# Recognition of a DUF1795 domain-containing protein by an antibody Fv

A glutamate stands out in this site, a negative charge on a β-strand beside a patch of hydrophobic side chains. The target is a DUF1795 domain-containing protein from Actinomycetota, and the binder is an antibody Fv that reaches across its strands and a neighbouring helix. All structures and changes in binding described here come from computation, not experiment.

Target sequence: MPHRSFRWLACRLVPVPNPRKRAAVGLALLLAAGCGGGGGKAKERVVRGEGFTFAAPLGWMVDRRGGVIQVQNGTDLVSVTRYPLLRRFRPELWAKVVPELDRAASAVAKQQAGTVVDPQTVTVGGQRARRYDVRYDRAGRKLTERITFVLREKVEYLLLCRYDRGGPADVCELLLRSFRLAAA

Starting design: VH: QVQLVQSGAEVKKPGASVKVSCKGSGYSNSAIKIHWVRQAPGQRLEWIGEIILFLGGLKYNQKFKGRVTLTVDISASTAYMELSSLRSEDTAVYYCARSPFFYHNQNIADIWGQGTLVTVSS VL: DVVMTQSPLSLPVTPGEPASISCRSSQSLVFLNDNNFLNWYLQKPGQSPQLLIYGASNRASGVPDRFSGSGSGTDFTLKISRVEAEDVGVYYCMQTIDFPHTFGQGTKVEIK

Co-folded model of the target and the binder:
Amino acid sequence: MPHRSFRWLACRLVPVPNPRKRAAVGLALLLAAGCGGGGGKAKERVVRGEGFTFAAPLGWMVDRRGGVIQVQNGTDLVSVTRYPLLRRFRPELWAKVVPELDRAASAVAKQQAGTVVDPQTVTVGGQRARRYDVRYDRAGRKLTERITFVLREKVEYLLLCRYDRGGPADVCELLLRSFRLAAA
Amino acid sequence: QVQLVQSGAEVKKPGASVKVSCKGSGYSNSAIKIHWVRQAPGQRLEWIGEIILFLGGLKYNQKFKGRVTLTVDISASTAYMELSSLRSEDTAVYYCARSPFFYHNQNIADIWGQGTLVTVSS
Amino acid sequence: DVVMTQSPLSLPVTPGEPASISCRSSQSLVFLNDNNFLNWYLQKPGQSPQLLIYGASNRASGVPDRFSGSGSGTDFTLKISRVEAEDVGVYYCMQTIDFPHTFGQGTKVEIK
């Protein structure tokens, strides 16, 4: 009895929390399909951390340990790491900070036997941030990790997302677009 | 040629404090962590905490969080560990070790200092 | 705390023979999709620890090919394909998946 599945667009369809990755399924009202008027966006959830939030695709597995929030589906990964700082970051430190962040990105790339591409300064969560793409190969797959450092006050936030090189970077765009810091 | 050179051995009485230094060549503002690890005689290695040299991000082993203070002097390329209220059980070799700063707390301590023996005796 | 358990604790070997050291953790060390947060160190007599293997299976720079690491999740193995006299010392596994980071008891490898 095969399922008819899902093209739910239901605005609140929830994927089965199944460790298997395929899933496929739609939901309840047939045509639920009928969420036509409200459908249109991929389903998303808000993930809350200490002093920040971001959005991630609904149904991805959330894991929290060691000061890291990770949200994943197969090889696709989003994470945010919060690092308390001993000294307050101030905007005038940016010129000194960038070379240090560039070295951190290079160290990450070296550990992955990969390369840093496209370093740039961007705005994330209303803050000036430094973003890098690290390209590397792992277990026969070609991957990109996008690493973004956001500094405010006495905290550094490391935003990371990973996707297959050449594939869509939609989860990275969602992470960076949706990241928000609580009021200081 | 990154090297970590630690301060010399110390003998302390119970109740005192000790401050061990860890001077690195090649600290030139690379994004690295300095870990502190100790080894009591005949015992396994025990992680004390870490400090990120850039802006001083900190993590401590809860066992030591009332007695240990980690600091850094960037201009001197030196990290410090201070342990207070010493007891005889704190007699150990104290090591500093470097790891590259990584997201996700990956702590790959690849360069170690030579160790500093701290002896606590009455 | 994540408990790390090594076996054996003492491993007398004859030069030229293989050696194998086991490390088991009380929790899975896999995090961030395929990464195992497990390192191996060697502490030679009178010396500081030195890194041998990181991420369960990656040899550190300068480490001879006779050393290899394997395993995932909670069970890990360090192998030395042909033990040499310079390989004596205490071997430690270390987890870095959670705080505090913790080490195994150590495995003393010595020439018999």

Binder residues carry the label VH or VL, and unlabelled residues belong to the target. Numbering is sequential along each chain and follows no antibody scheme.

The glutamate is E145. At the start, VH Y103 hydrogen-bonds to it while resting against V108, I147 and L160. CDR-H2 lies around Y83 and L86, and the VL loops gather near R65 and Q70.

## VH F101→W + VL N33→D + VL I97→V

These replacements together are predicted to boost binding. VL N33 has a hydrogen bond to the G74 backbone, whereas the aspartate forms salt bridges with R138 and R162. The larger ring of VH W101 keeps F149 and exchanges Y83 for A104, while VL V97 stays against R65.

Elsewhere, VH A31 leaves A104 and VH L55 loses its backbone bonds to L86 and R87. Charge pairing plausibly offsets these losses, though no single replacement can be credited. All three carry forward.

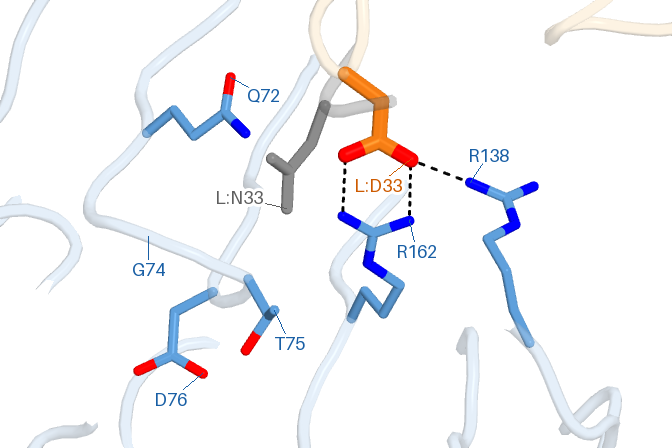
VL N33→D, with the old side chain in gray, the new in orange, and target residues including G74, R138 and R162 in blue. Throughout, dashed lines are the polar contacts of just the one model drawn; the description keeps to bonds found in a majority of the models.

## VH H104→L

Leucine here is predicted to be harmful. The histidine lies against E145 and hydrogen-bonds to it, while leucine turns to T81 and Y83. Nonpolar contact apparently fails to repay the lost polar bond, and histidine stays.

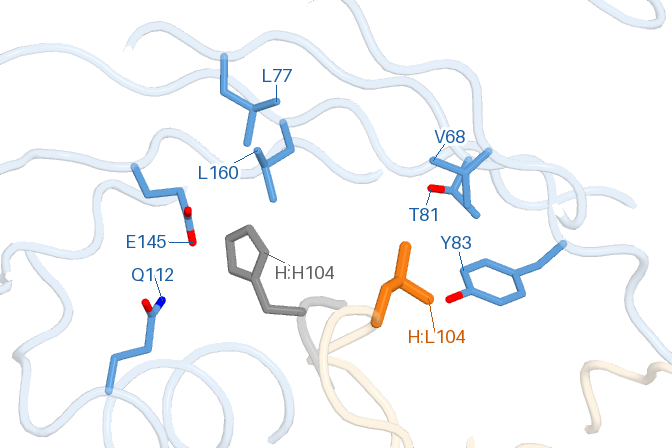
VH H104→L, with T81, Y83 and E145.

## VH W101→V + VL V30→H + VL L32→N

This design is predicted to diminish binding. VH V101 gives up A104 and F149 and only grazes V108. The VL replacements lose backbone hydrogen bonds to R65 and Q70. The whole Fv also shifts, so that VL D34 pairs with R138 and R162 while VL D33 loses R138. The cost cannot be assigned to one position, and none of the replacements is kept.

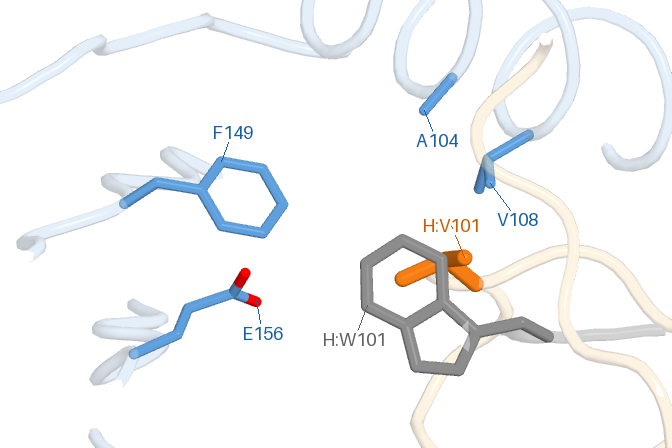
VH W101→V, with A104, V108 and F149.

## VH E50→Y + VH G57→L

The pair is predicted to be harmful. VH position 50 only brushes Y83 with either side chain. VH L57 adds contact with Y83, L85 and E156, where glycine offers very little, but VH Y103 no longer sits snugly against E145. The contacts do not clearly explain the outcome, and both replacements are dropped.

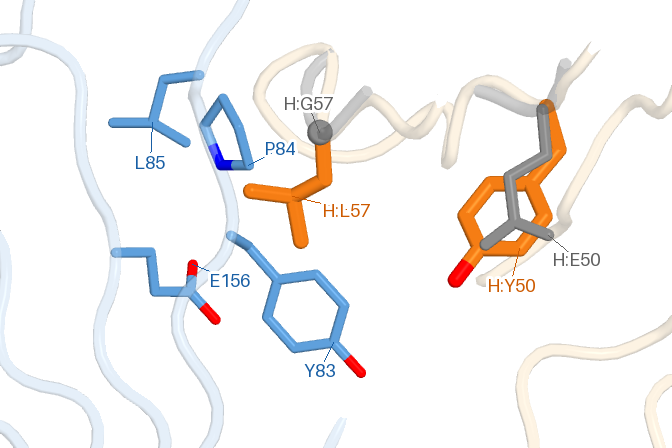
VH E50→Y + VH G57→L, with Y83, L85 and E156.

## VH L58→K

Lysine is predicted to diminish binding. The backbone hydrogen bond with P84 survives, but the contact with L86 goes, and VH Y103 again loosens against E145. A charged side chain is probably a poor partner for the nonpolar L86. Leucine is retained.

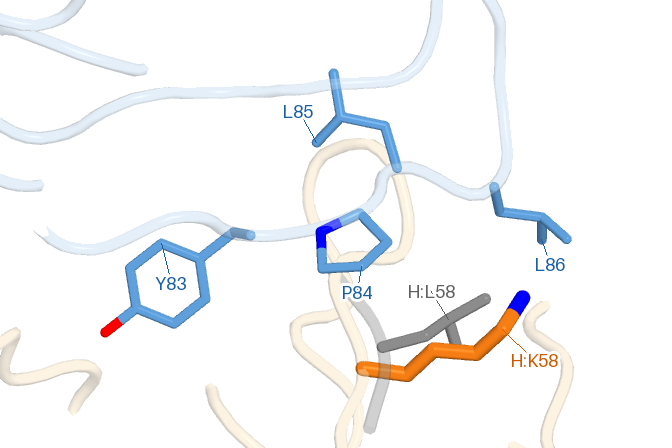
VH L58→K, with P84 and L86.

## VL D98→H

This replacement is predicted to be harmful. Aspartate hydrogen-bonds to the G66 backbone, whereas histidine merely leans on R65. Losing that bond, along with a negative charge near an arginine, is the likely cost. The best design so far stands.

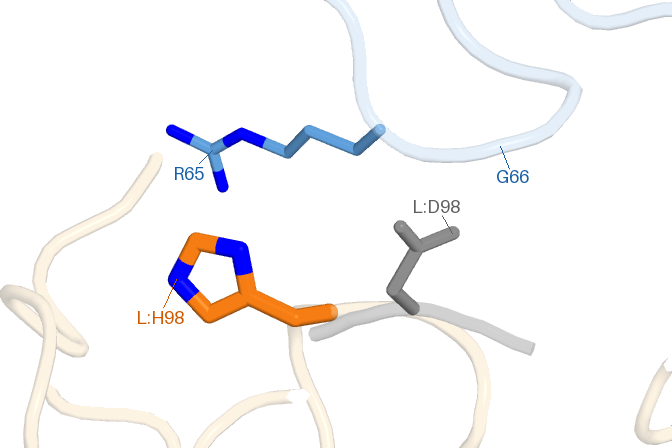
VL D98→H, with R65 and G66.

## VH F102→L

The change is predicted to be harmless, leaving binding about the same. Leucine keeps V108 and Q111 but loses Q112, while VH T71 gains contact with L86 and VH P100 with Q111. An aromatic ring seems dispensable here, but with no clear gain, phenylalanine stays.

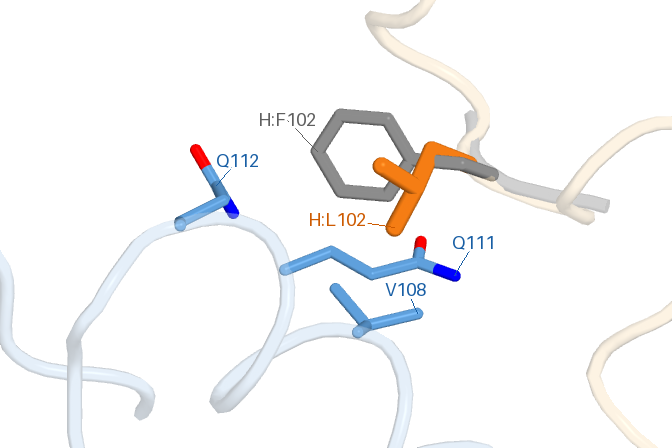
VH F102→L, with V108, Q111 and Q112.

## VH H104→Y + VL D98→E

Together these are predicted to be helpful. VH Y104 trades the histidine's bond with E145 for one with R162 and rests on L77. VL E98, one methylene longer than aspartate, keeps the G66 bond and also reaches R65 to form a salt bridge.

VH W101 gains V108 and L158, and VL V97 makes a backbone bond with G66, although VH F54 leaves E100. Either replacement or both may be responsible, and the pair joins the best design so far.

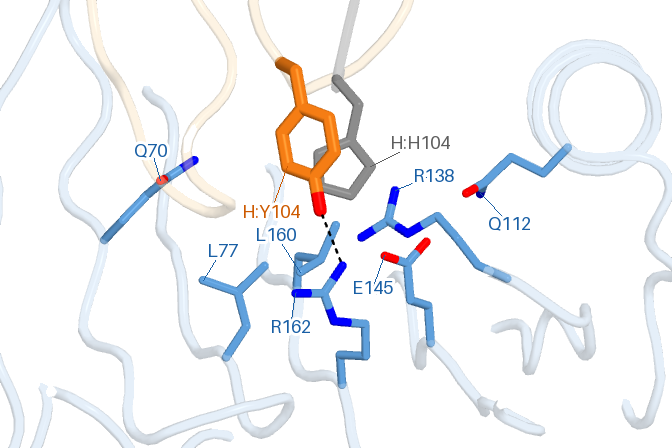
VH H104→Y, with L77, E145 and R162.

## VH P100→N

Asparagine is predicted to diminish binding. Proline only skims Q111, and asparagine finds no lasting contact, but the neighbouring VH W101 loses V108 and L158, and VH F54 loses A104. Proline's restricted backbone may hold CDR-H3 in a shape that seats the tryptophan. It remains in place.

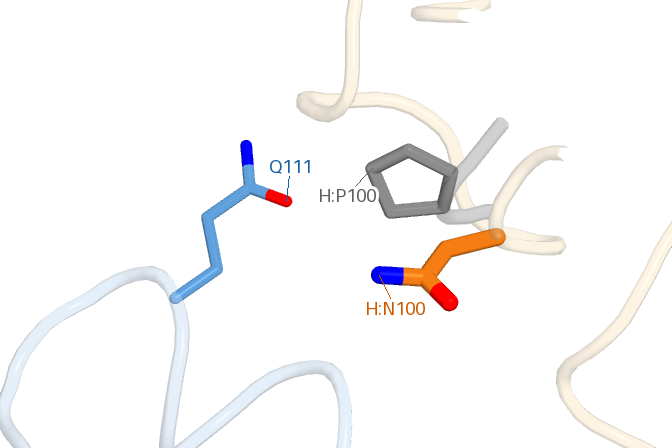
VH P100→N, with Q111.

## VL L32→Y

This single replacement is predicted to boost binding greatly. Leucine rests on Q70, whereas tyrosine lies against L77 and hydrogen-bonds to E145. A ring tipped with a hydroxyl appears well suited to a surface where a nonpolar side chain adjoins a carboxylate.

Its neighbours adjust as well. VH Y104 leaves L77 and R162 to contact V68 and bond with Q70, and VH L55 gains L101, so some of the benefit may be indirect. This becomes the best design so far.

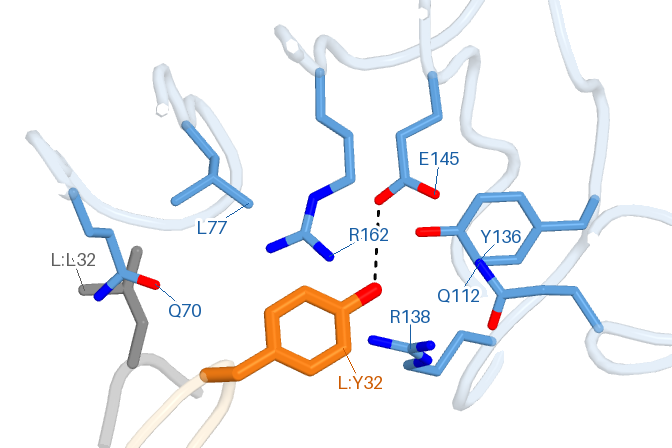
VL L32→Y, with Q70, L77 and E145.

## VH Y104→R + VL F99→Y

The combination is predicted to be very harmful. VH Y104 contacts V68 and hydrogen-bonds to Q70 and S79. Arginine abandons these for a salt bridge with E145 and bonds to Q112 and Y136, which brings its charge close to R138 and R162. Repulsion may outweigh the new pairing, and VH F54 also loses A104 and F149.

Either ring at VL position 99 sits on G66, so arginine is the likelier cause, though it is not tested alone. Neither replacement is kept.

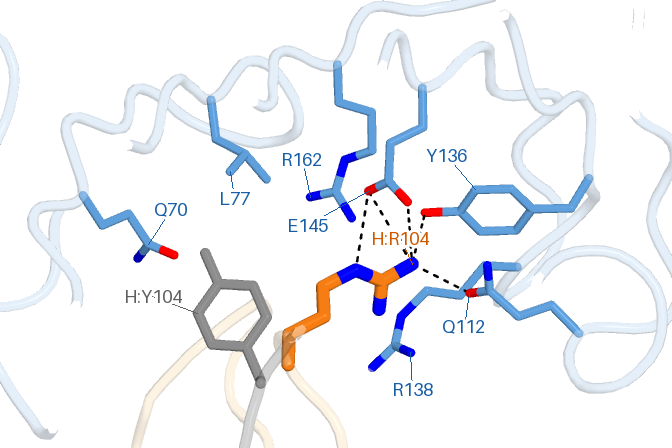
VH Y104→R, with R138, E145 and R162.

## VH L55→Y

Tyrosine here is predicted to diminish binding sharply. Leucine nestles among V97, L101 and L151, with its backbone bonded to E100. Tyrosine loses all of these and lies on L85, while VH F54 loses F149 and VH F102 loses V108. The pocket seems too tight or too nonpolar for a phenol ring, and leucine stays.

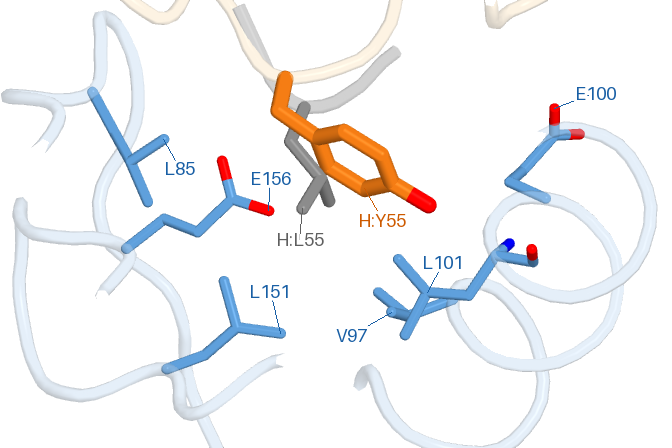
VH L55→Y, with L85, V97, L101 and L151.

## VH W101→Y + VL E98→D

Although chemically conservative, this pair is predicted to be highly harmful. VH Y101 keeps F149 and L158 and adds a hydrogen bond to E156, but lacks the tryptophan's contacts with A104 and V108 and its backbone bond to Q111. VL D98 holds G66 but lets go of R65. Both smaller side chains may lack the necessary reach, and their shares cannot be separated. The design is set aside.

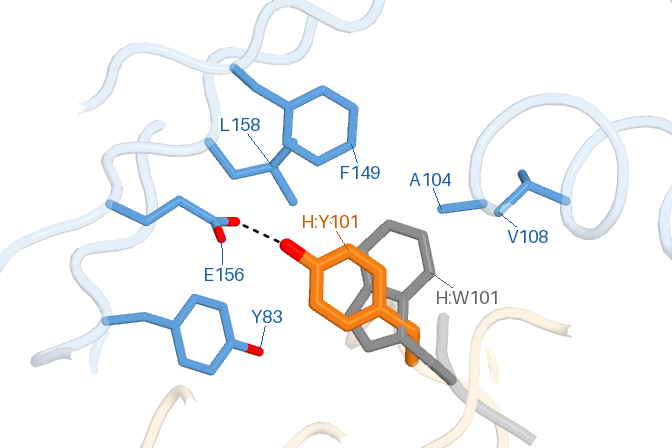
VH W101→Y, with A104, V108, F149, E156 and L158.

## VH L58→I

Isoleucine is predicted to be harmless, with no clear advantage. It preserves the backbone bond to P84 and, unlike lysine, the contact with L86, suggesting that nonpolar character matters more here than branching. Elsewhere, VH E50 gains a hydrogen bond to Y83 and VL D33 loses one to Q72. The best design so far keeps leucine.

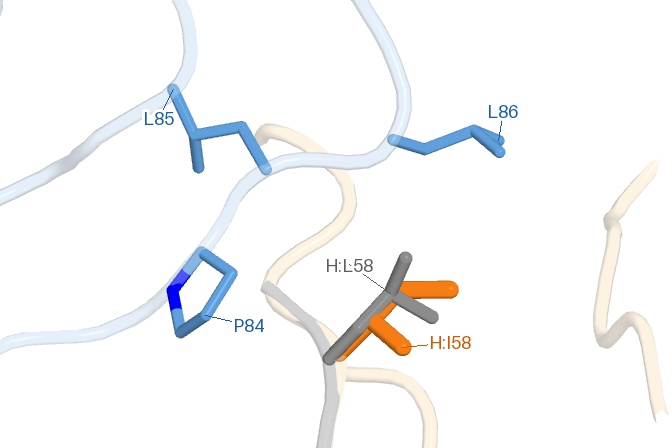
VH L58→I, with P84, L85 and L86.

## VH Y104→I + VL Y32→M

These replacements are predicted to diminish binding severely. VH I104 loses V68 and the bonds to Q70 and S79, and scarcely reaches Y83. VL M32 settles on Q70, giving up L77 and the bond to E145. Neither side chain can stand in for a tyrosine hydroxyl, which probably contributes, although CDR-H2 contacts also rearrange. Both tyrosines stay.

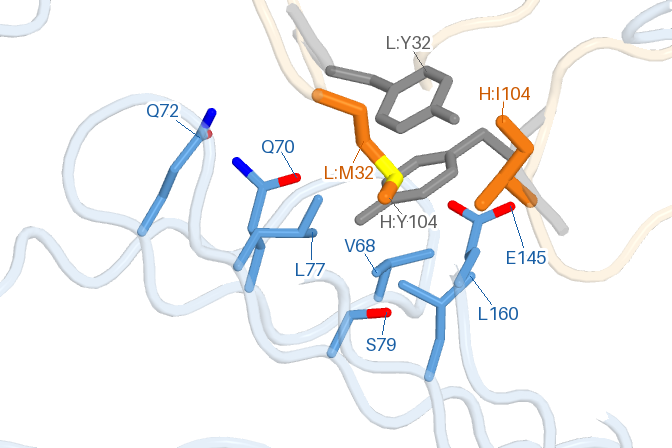
VH Y104→I + VL Y32→M, with V68, Q70, L77, S79 and E145.

## VH Y103→P

Proline at this position is predicted to be very harmful. The tyrosine touches V108, I147, L158 and L160 and hydrogen-bonds to E145, while proline keeps no stable contact with the target. It removes an apparent anchor and may distort the loop too. VH F54 also loses A104 and F149, and the replacement is rejected.

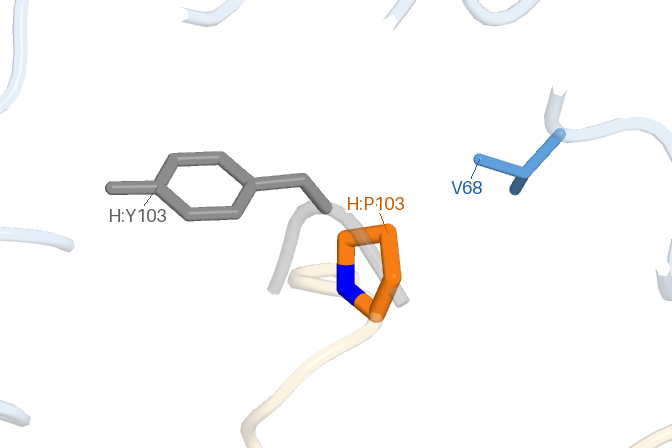
VH Y103→P, with V68 and the old binder laid onto the new pose.

## The best design overall

The best design carries VH F101→W + VH H104→Y + VL L32→Y + VL N33→D + VL I97→V + VL D98→E. It is predicted to bind far better than the starting Fv, and its interface is modelled with confidence.

Final design: VH: QVQLVQSGAEVKKPGASVKVSCKGSGYSNSAIKIHWVRQAPGQRLEWIGEIILFLGGLKYNQKFKGRVTLTVDISASTAYMELSSLRSEDTAVYYCARSPWFYYNQNIADIWGQGTLVTVSS VL: DVVMTQSPLSLPVTPGEPASISCRSSQSLVFYDDNNFLNWYLQKPGQSPQLLIYGASNRASGVPDRFSGSGSGTDFTLKISRVEAEDVGVYYCMQTVEFPHTFGQGTKVEIK

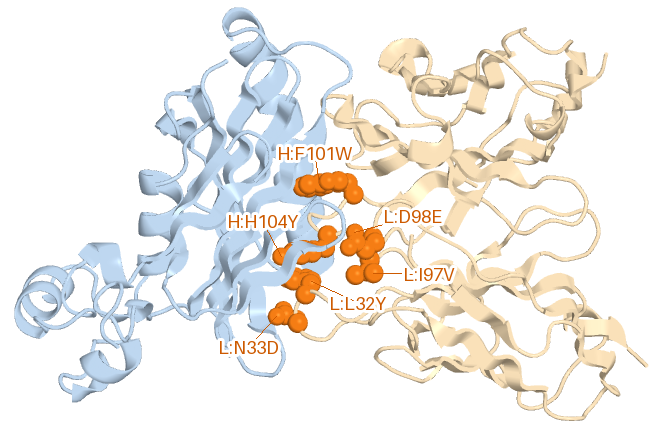
The whole final complex, with the target in pale blue, the binder in pale orange and side chains that differ from the start as orange spheres.

## What this target wants from a binder

The predictions favor tyrosines around E145. VH Y103 and VL Y32 each combine nonpolar contact with a hydrogen bond to the glutamate, and single replacements support both. They also favor VH W101 spanning helix and strands, VH Y104 bonding to Q70 and S79, and acidic side chains facing arginines: VL D33 at R138 and R162, and VL E98 near R65. These four enter only in combinations, so their individual value is less certain.

In CDR-H2, the preference is for aliphatic side chains, with leucine at VH 55 for the pocket of V97, L101 and L151, and leucine or isoleucine at VH 58 against L86. In CDR-H3, VH 102 accepts phenylalanine or leucine, and VH P100 is worth keeping despite its minimal contact.

The predictions disfavor a charge against L86, a bulky polar ring at VH 55, purely aliphatic residues at VH 104, and probably a positive charge that approaches E145 within range of R138 and R162.